The target is large ribosomal subunit protein mL53 from Euphyllophyta.

Target sequence: MLKFLSRVKIEFNALDPRTASCMEFLAQCNARKAKESNPASQVLVKRRTDDEPPKIAVTFVNGVEEVFDATSTPAQSITTMILQKGQSLETEQMFREAGEPWPVLIPEEELHQPAPVTKNLDCSANLHCLSVV

Starting nanobody, numbered sequentially rather than by an antibody scheme: QVQLVESGGGLVQAGGSLRLSCAASGSISSFDFIGWYRQAPGKERELVAAIEIGEGETYYADSVKGRFTISRDNAKNTVYLQMNSLKPEDTAVYYCAAFDFNRDSSYWGQGTQVTVSS

A model of the two together, with the target as the first chain:
Amino acid sequence: MLKFLSRVKIEFNALDPRTASCMEFLAQCNARKAKESNPASQVLVKRRTDDEPPKIAVTFVNGVEEVFDATSTPAQSITTMILQKGQSLETEQMFREAGEPWPVLIPEEELHQPAPVTKNLDCSANLHCLSVV
Amino acid sequence: QVQLVESGGGLVQAGGSLRLSCAASGSISSFDFIGWYRQAPGKERELVAAIEIGEGETYYADSVKGRFTISRDNAKNTVYLQMNSLKPEDTAVYYCAAFDFNRDSSYWGQGTQVTVSS
């Protein structure tokens, strides 16, 4: 997940009961596999001493910033959202570098006709409709 | 790379006691805090108890106050959770976790199952 991030800032009070997501997310950021994906990324932790809720703030490599509320959102969900956004941003960059418009425009003349209407038992049932109740 | 290993979990009758241990592969004096989290099936992981290593300040969740005691043994690099008067609602996987502000790093154990039968 650090592949898409230039900076991660995690803020929590160590004695706050809602810190599990921050602690889990930080452990994922410090994993060998995550560090290898982007060694230039910065992971910073701010210890708080107040009652402010735990927060996770990220900066994507393109400069986009997001802040996640870590009180009720599992670390796995935050990781998934980062991966999805990172993939979307990477895809957008590829289209820009290729000179393609974004979002990709598909001309309406490039039609697809749906498959023909499905054949149903209705075609076979009409032989019996008047004789049989 | 610090490793945390939990032990002491198991099956116990309601009203019984267990002592969980969390052994660190390195010195626990380098951590800012060590704590115990638990996760019951279908629930979020929650902080149960923690000890701040420097000044020894402790935290207990309201649901366990008076029944659980966190302590440490620096010579053994181990933190303990003494769980008394156990209730069926204490059934969960218990995780040891530690945080080191000098390294901006958190560490988790693999968890130990605690099951309290009624």
């Amino acid at each position: 997940m650090l592949k898409f991030l230039s900076r991660v800032k995690i803020e929590f009070n160590a004695l706050d009961p809602r810190t599990a997501s921050c602690m889990e997310f930080l452990a994922q950021c410090n994993a060998r596999k995550a560090k290898e994906s982007n060694p230039a990324s910065q992971v910073l932790v701010k210890r708080r001493t107040d009652d402010e809720p735990p927060k996770i703030a990220v900066t994507f490599v393109n400069g986009v910033e997001e802040v996640f509320d870590a009180t009720s959102t599992p670390a796995q969900s935050i990781t998934t959202m980062i991966l999805q956004k990172g993939q979307s941003l990477e895809t957008e960059q590829m289209f820009r570098e290729a000179g393609e418009p974004w979002p990709v425009l598909i001309p309406e003349e490039e039609l697809h006709q749906p498959a023909p209407v499905t054949k149903n038992l209705d075609c076979s049932a009409n032989l019996h409709c008047l004789s049989v109740v | 790379q610090v490793q945390l290993v939990e032990s002491g979990g198991g099956l116990v009758q309601a009203g019984g006691s267990l002592r969980l241990s969390c052994a660190a592969s390195g010195s626990i004096s380098s951590f800012d805090f060590i704590g115990w989290y638990r996760q019951a099936p279908g629930k979020e992981r929650e902080l149960v108890a923690a000890i701040e290593i420097g000044e020894g300040e402790t935290y207990y969740a309201d649901s366990v106050k008076g029944r659980f005691t966190i302590s440490r043994d620096n010579a053994k690099n181990t933190v303990y959770l003494q769980m008394n008067s156990l209730k069926p609602e204490d059934t969960a996987v218990y995780y040891c976790a530690a945080f080191d502000f000098n390294r901006d790093s958190s560490y988790w154990g693999q968890g130990t199952q605690v099951t309290v039968s009624s």

All structures and outcomes here are computed predictions, with no binding measured at the bench.

## Mutant 1: Phe101Tyr

Phe101Tyr, in the binder's CDR3 loop, is predicted to leave binding about the same. Phenylalanine lies against target Val45 and Arg47, while tyrosine keeps only Arg47, which also gains a salt bridge to binder Asp32. These changes may offset each other. The starting design remains the reference, the best design so far.

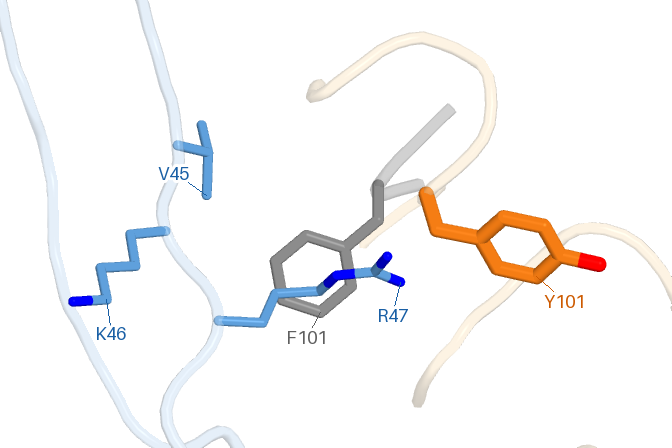
Phe101Tyr, with the old side chain in gray, the new one in orange, and target Val45, Lys46 and Arg47 in blue. Throughout, dashed lines are the polar contacts of just the one model drawn; the text goes by what most predictions agree on, which may be fewer bonds.

## Mutant 2: Ser106Ala

Removing a CDR3 hydroxyl with Ser106Ala is predicted to be harmless, but brings no gain and is not kept. Serine hydrogen-bonds to the backbone of target Met23 and Ala27 and touches Met23 and Leu26. Alanine loses the bonds but rests against all three residues, which may compensate. The binder's Asp32 salt bridge appears here too.

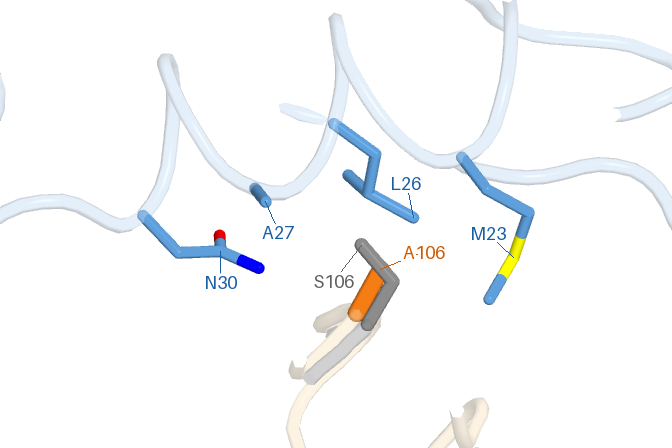
Ser106Ala beside target Met23, Leu26, Ala27 and Asn30.

## Mutant 3: Ser105Ala

One residue earlier, Ser105Ala is predicted to weaken binding severely. Serine hydrogen-bonds to Asn30 on a target helix, something a methyl side chain cannot do. That loss is a plausible cause, although the mutant cannot be placed reliably on the target.

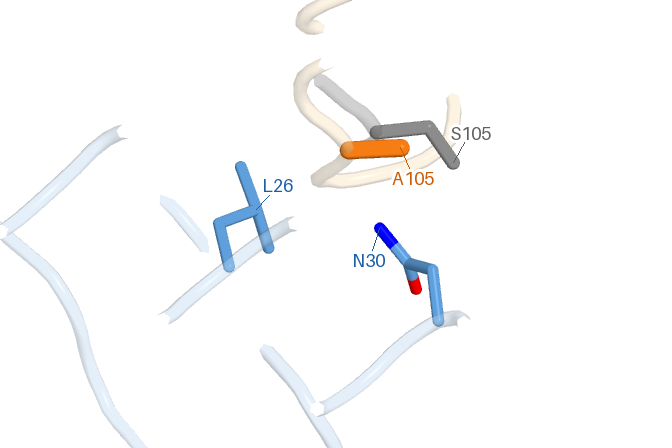
Ser105Ala overlaid on the reference pose, near target Leu26 and Asn30.

## Mutant 4: Asp32Gly

In CDR1, Asp32Gly is predicted to make little difference. The aspartate only grazes target Arg47 in the reference, and glycine has no consistent contact, so there seems to be little to lose. Asp32 stays.

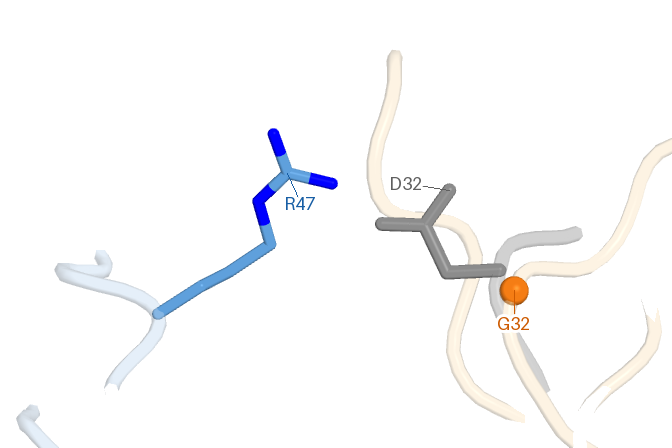
Asp32Gly near target Arg47.

## Mutant 5: Glu52Asp

Shortening a CDR2 side chain with Glu52Asp is predicted to be neutral. Both acids form a salt bridge with target Arg47, suggesting that either length can deliver the charge. Binder Glu44 also picks up a contact with target Ser72, but the reference is unchanged.

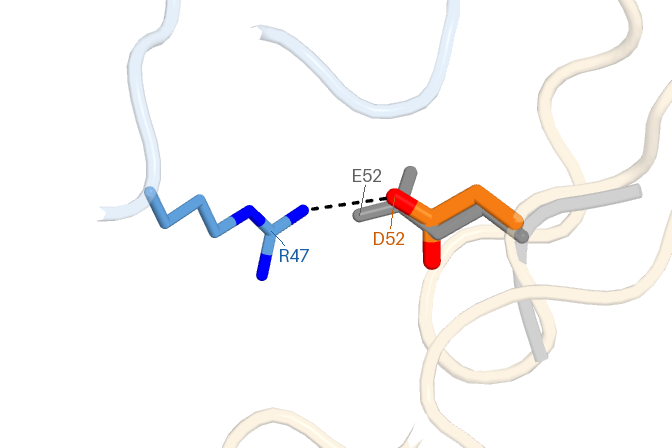
Glu52Asp with target Arg47.

## Mutant 6: Phe99Glu

Phe99Glu, in CDR3, is predicted to be very harmful. The phenylalanine sits against a hydrophobic patch formed by target Phe12, Met23, Leu26 and Val45. With glutamate, no dependable binding pose emerges, probably because burying a charge among these greasy side chains is costly.

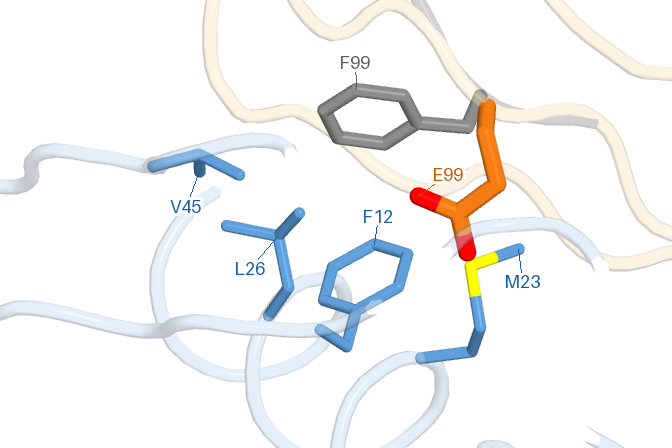
Phe99Glu superimposed on the reference pose, with target Phe12, Met23, Leu26 and Val45.

## Mutant 7: Phe99Leu

At the same position, Phe99Leu is predicted to strengthen binding greatly. Leucine keeps target Phe12 and Met23 but gives up Leu26 and Val45. Meanwhile, binder Phe33 trades target Met23 for Leu15 and Arg47, and binder Asp104 gains target Leu44.

A smaller side chain that is still hydrophobic may let the surrounding loops settle better, even though it touches less itself. This mutant becomes the reference.

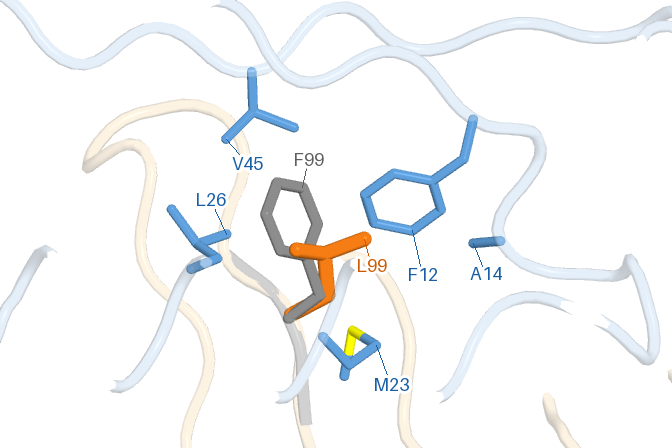
Phe99Leu among target Phe12, Ala14, Met23, Leu26 and Val45.

## Mutant 8: Ala98Ser

Predicted binding hardly moves with Ala98Ser in CDR3. Alanine and serine both just brush target Met23, and the added hydroxyl finds no partner on the target. The substitution is left behind.

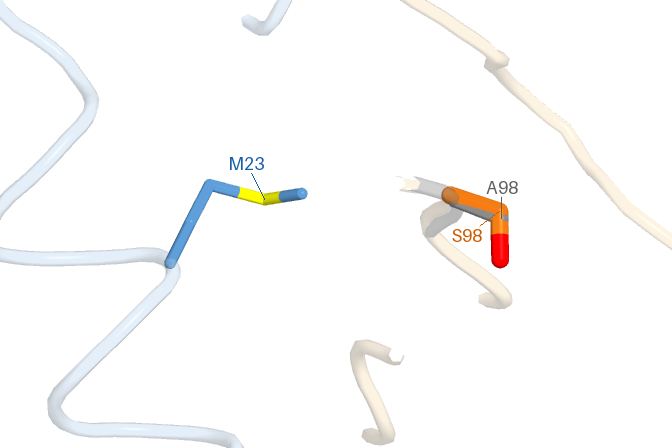
Ala98Ser near target Met23.

## Mutant 9: Ser105Ala with Leu99

Repeated on the new reference, Ser105Ala is predicted to impair binding sharply. Again the hydroxyl that bonds to target Asn30 is removed, and again the binder's placement becomes uncertain. Seeing this in both backgrounds supports the idea that Ser105 anchors the loop.

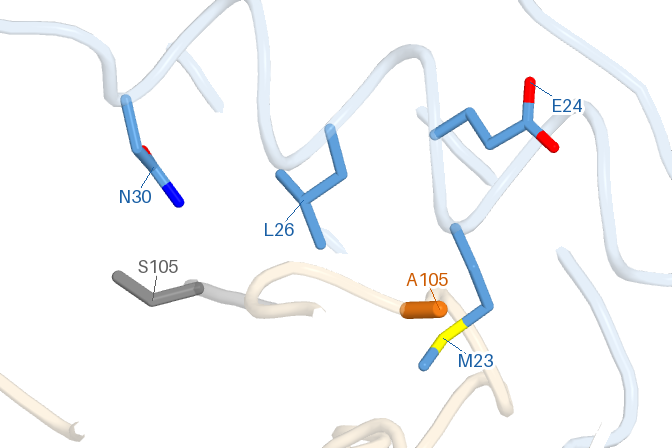
Ser105Ala laid over the reference pose, with target Met23, Glu24, Leu26 and Asn30.

## Mutant 10: Ser106Ile

Ser106Ile is predicted to weaken binding. Isoleucine lies against target Met23, Leu26 and Ala27, and serine's hydrogen bonds give way to one from the binder backbone to target Asn30. Binder Phe101 gains target Ala14 and Lys46.

The framework loses ground, however: binder Arg45 leaves target Ala20, and binder Trp108 loses its hydrogen bond to the target Met23 backbone. Since alanine is tolerated, branched bulk is a likelier problem than the missing hydroxyl.

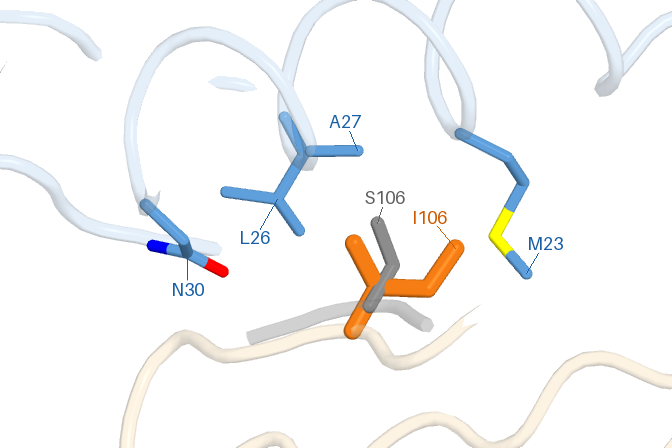
Ser106Ile against target Met23, Leu26, Ala27 and Asn30.

## Mutant 11: Phe101Tyr with Leu99

This time, Phe101Tyr is predicted to improve binding. Both rings contact target Val45 and Arg47, so the contacts do not explain the gain. Only Leu99 distinguishes this background from the one in which tyrosine is neutral, a reminder that one substitution's effect can depend on another. Tyr101 joins the reference.

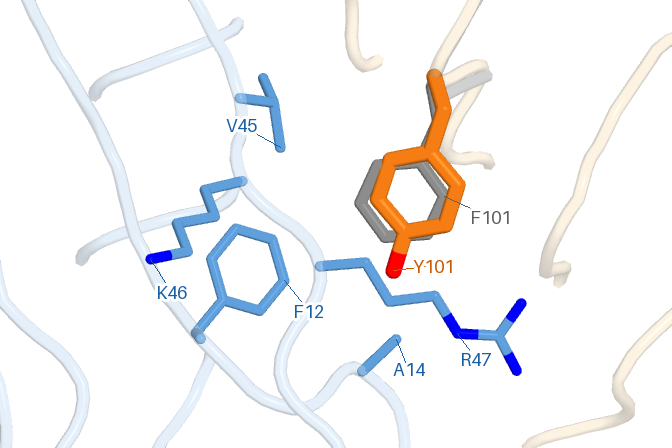
Phe101Tyr with target Phe12, Ala14, Val45, Lys46 and Arg47.

## Mutant 12: Ser106Ala with Leu99 and Tyr101

Ser106Ala is once more predicted to be harmless. Alanine stays against target Met23 and Leu26, and a hydrogen bond from its backbone to target Asn30 may make up for the ones serine provided. With nothing clearly gained, the reference keeps serine.

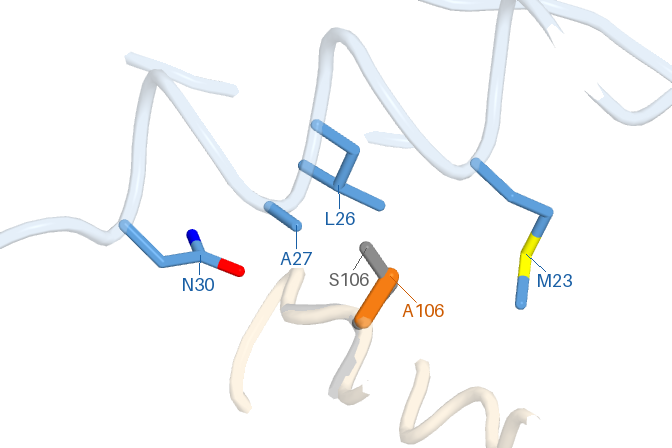
Ser106Ala alongside target Met23, Leu26, Ala27 and Asn30.

## Mutant 13: Tyr59Ile

The CDR2 substitution Tyr59Ile is predicted to be helpful. Tyrosine touches Leu15 and Pro17 in a target loop, and isoleucine keeps both while adding Asp16 between them. In the framework, binder Glu44 gains target Pro74, while binder Arg45 loses target Ala20. The compact aliphatic side chain may follow the loop's shape better than a flat ring does. Ile59 is carried forward.

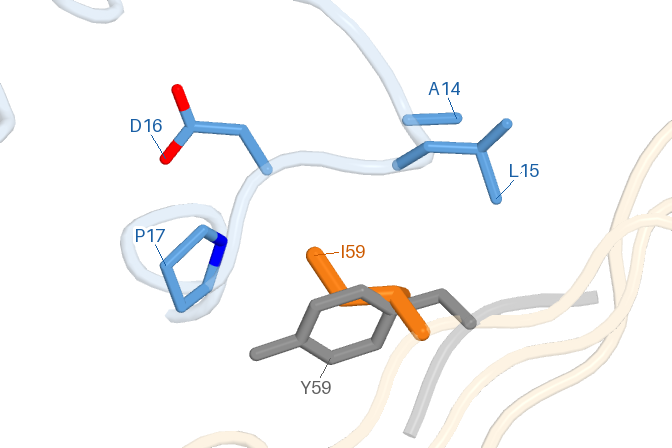
Tyr59Ile beside target Ala14, Leu15, Asp16 and Pro17.

## Mutant 14: Leu99Gln

Leu99Gln is predicted to impair binding substantially. Glutamine touches target Phe12 and Met23 just as leucine does. Nearby, binder Phe33 swaps target Leu15 for Phe12, and binder Asp32 gains a salt bridge with target Arg47. The likely cost is chemical: a polar amide has to shed water to sit on a surface that offers little hydrogen bonding in return. Leu99 stays.

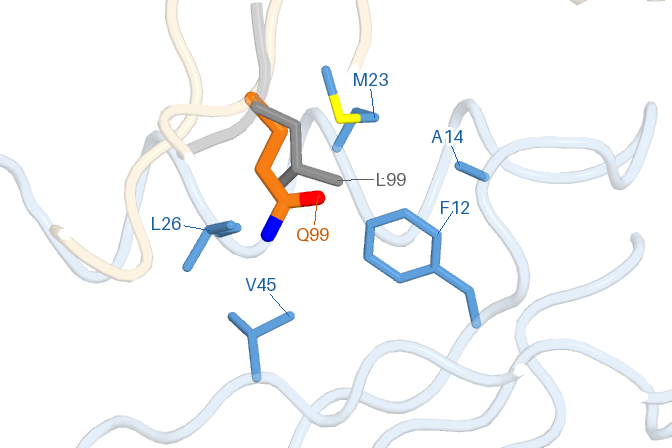
Leu99Gln among target Phe12, Ala14, Met23, Leu26 and Val45.

## Mutant 15: Asp104Ser

In CDR3, Asp104Ser is predicted to be harmful. Both residues touch target Leu44 and use their backbone to hydrogen-bond to target Asn30. Only aspartate also bonds to the backbone of target Val45, on a strand that serine may be too short to reach. Asp104 is retained.

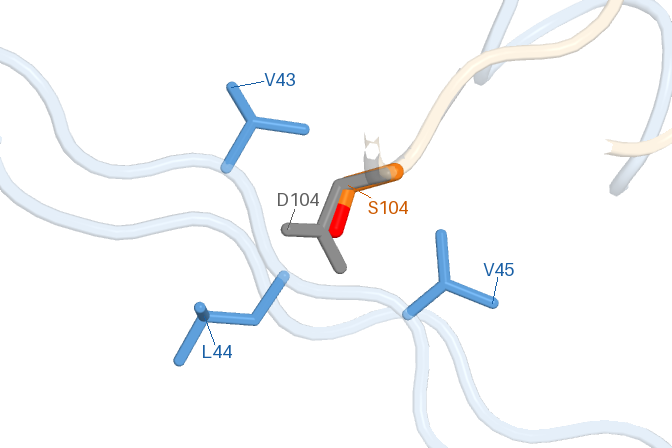
Asp104Ser next to target Val43, Leu44 and Val45.

## What the predictions favor

The best design carries Phe99Leu, Phe101Tyr and Tyr59Ile, and is predicted to bind much better than the starting nanobody.

Final sequence: QVQLVESGGGLVQAGGSLRLSCAASGSISSFDFIGWYRQAPGKERELVAAIEIGEGETIYADSVKGRFTISRDNAKNTVYLQMNSLKPEDTAVYYCAALDYNRDSSYWGQGTQVTVSS

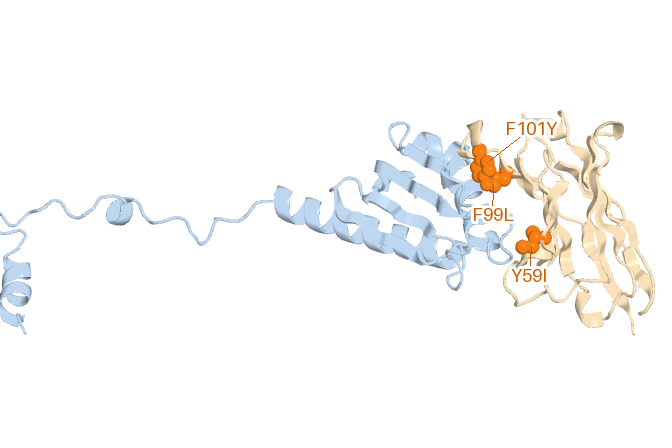
The final complex, with the target in pale blue, the binder in pale orange, and the substituted Ile59, Leu99 and Tyr101 side chains as orange spheres.

The predictions favor a CDR3 that combines hydrophobic fit with well-placed hydrogen bonds. Binder position 99 does best with leucine against target Phe12 and Met23, and with that in place, 101 prefers tyrosine against target Val45 and Arg47. Binder Ser105 should keep its hydroxyl for target Asn30, and binder Asp104 its reach to the target Val45 backbone. Position 106 suits a small residue, either serine or alanine.

In CDR2, isoleucine is favored at 59 against the target's Leu15 to Pro17 loop, and either acid at 52 pairs with target Arg47. Binder Phe33 and the framework's Tyr37, Arg45 and Trp108 also contribute modelled contacts, though no substitution tests them.

The changes to avoid, according to these predictions, are a charged or polar side chain at binder position 99, branched bulk at 106, and loss of the side-chain hydrogen bonds at 104 and 105.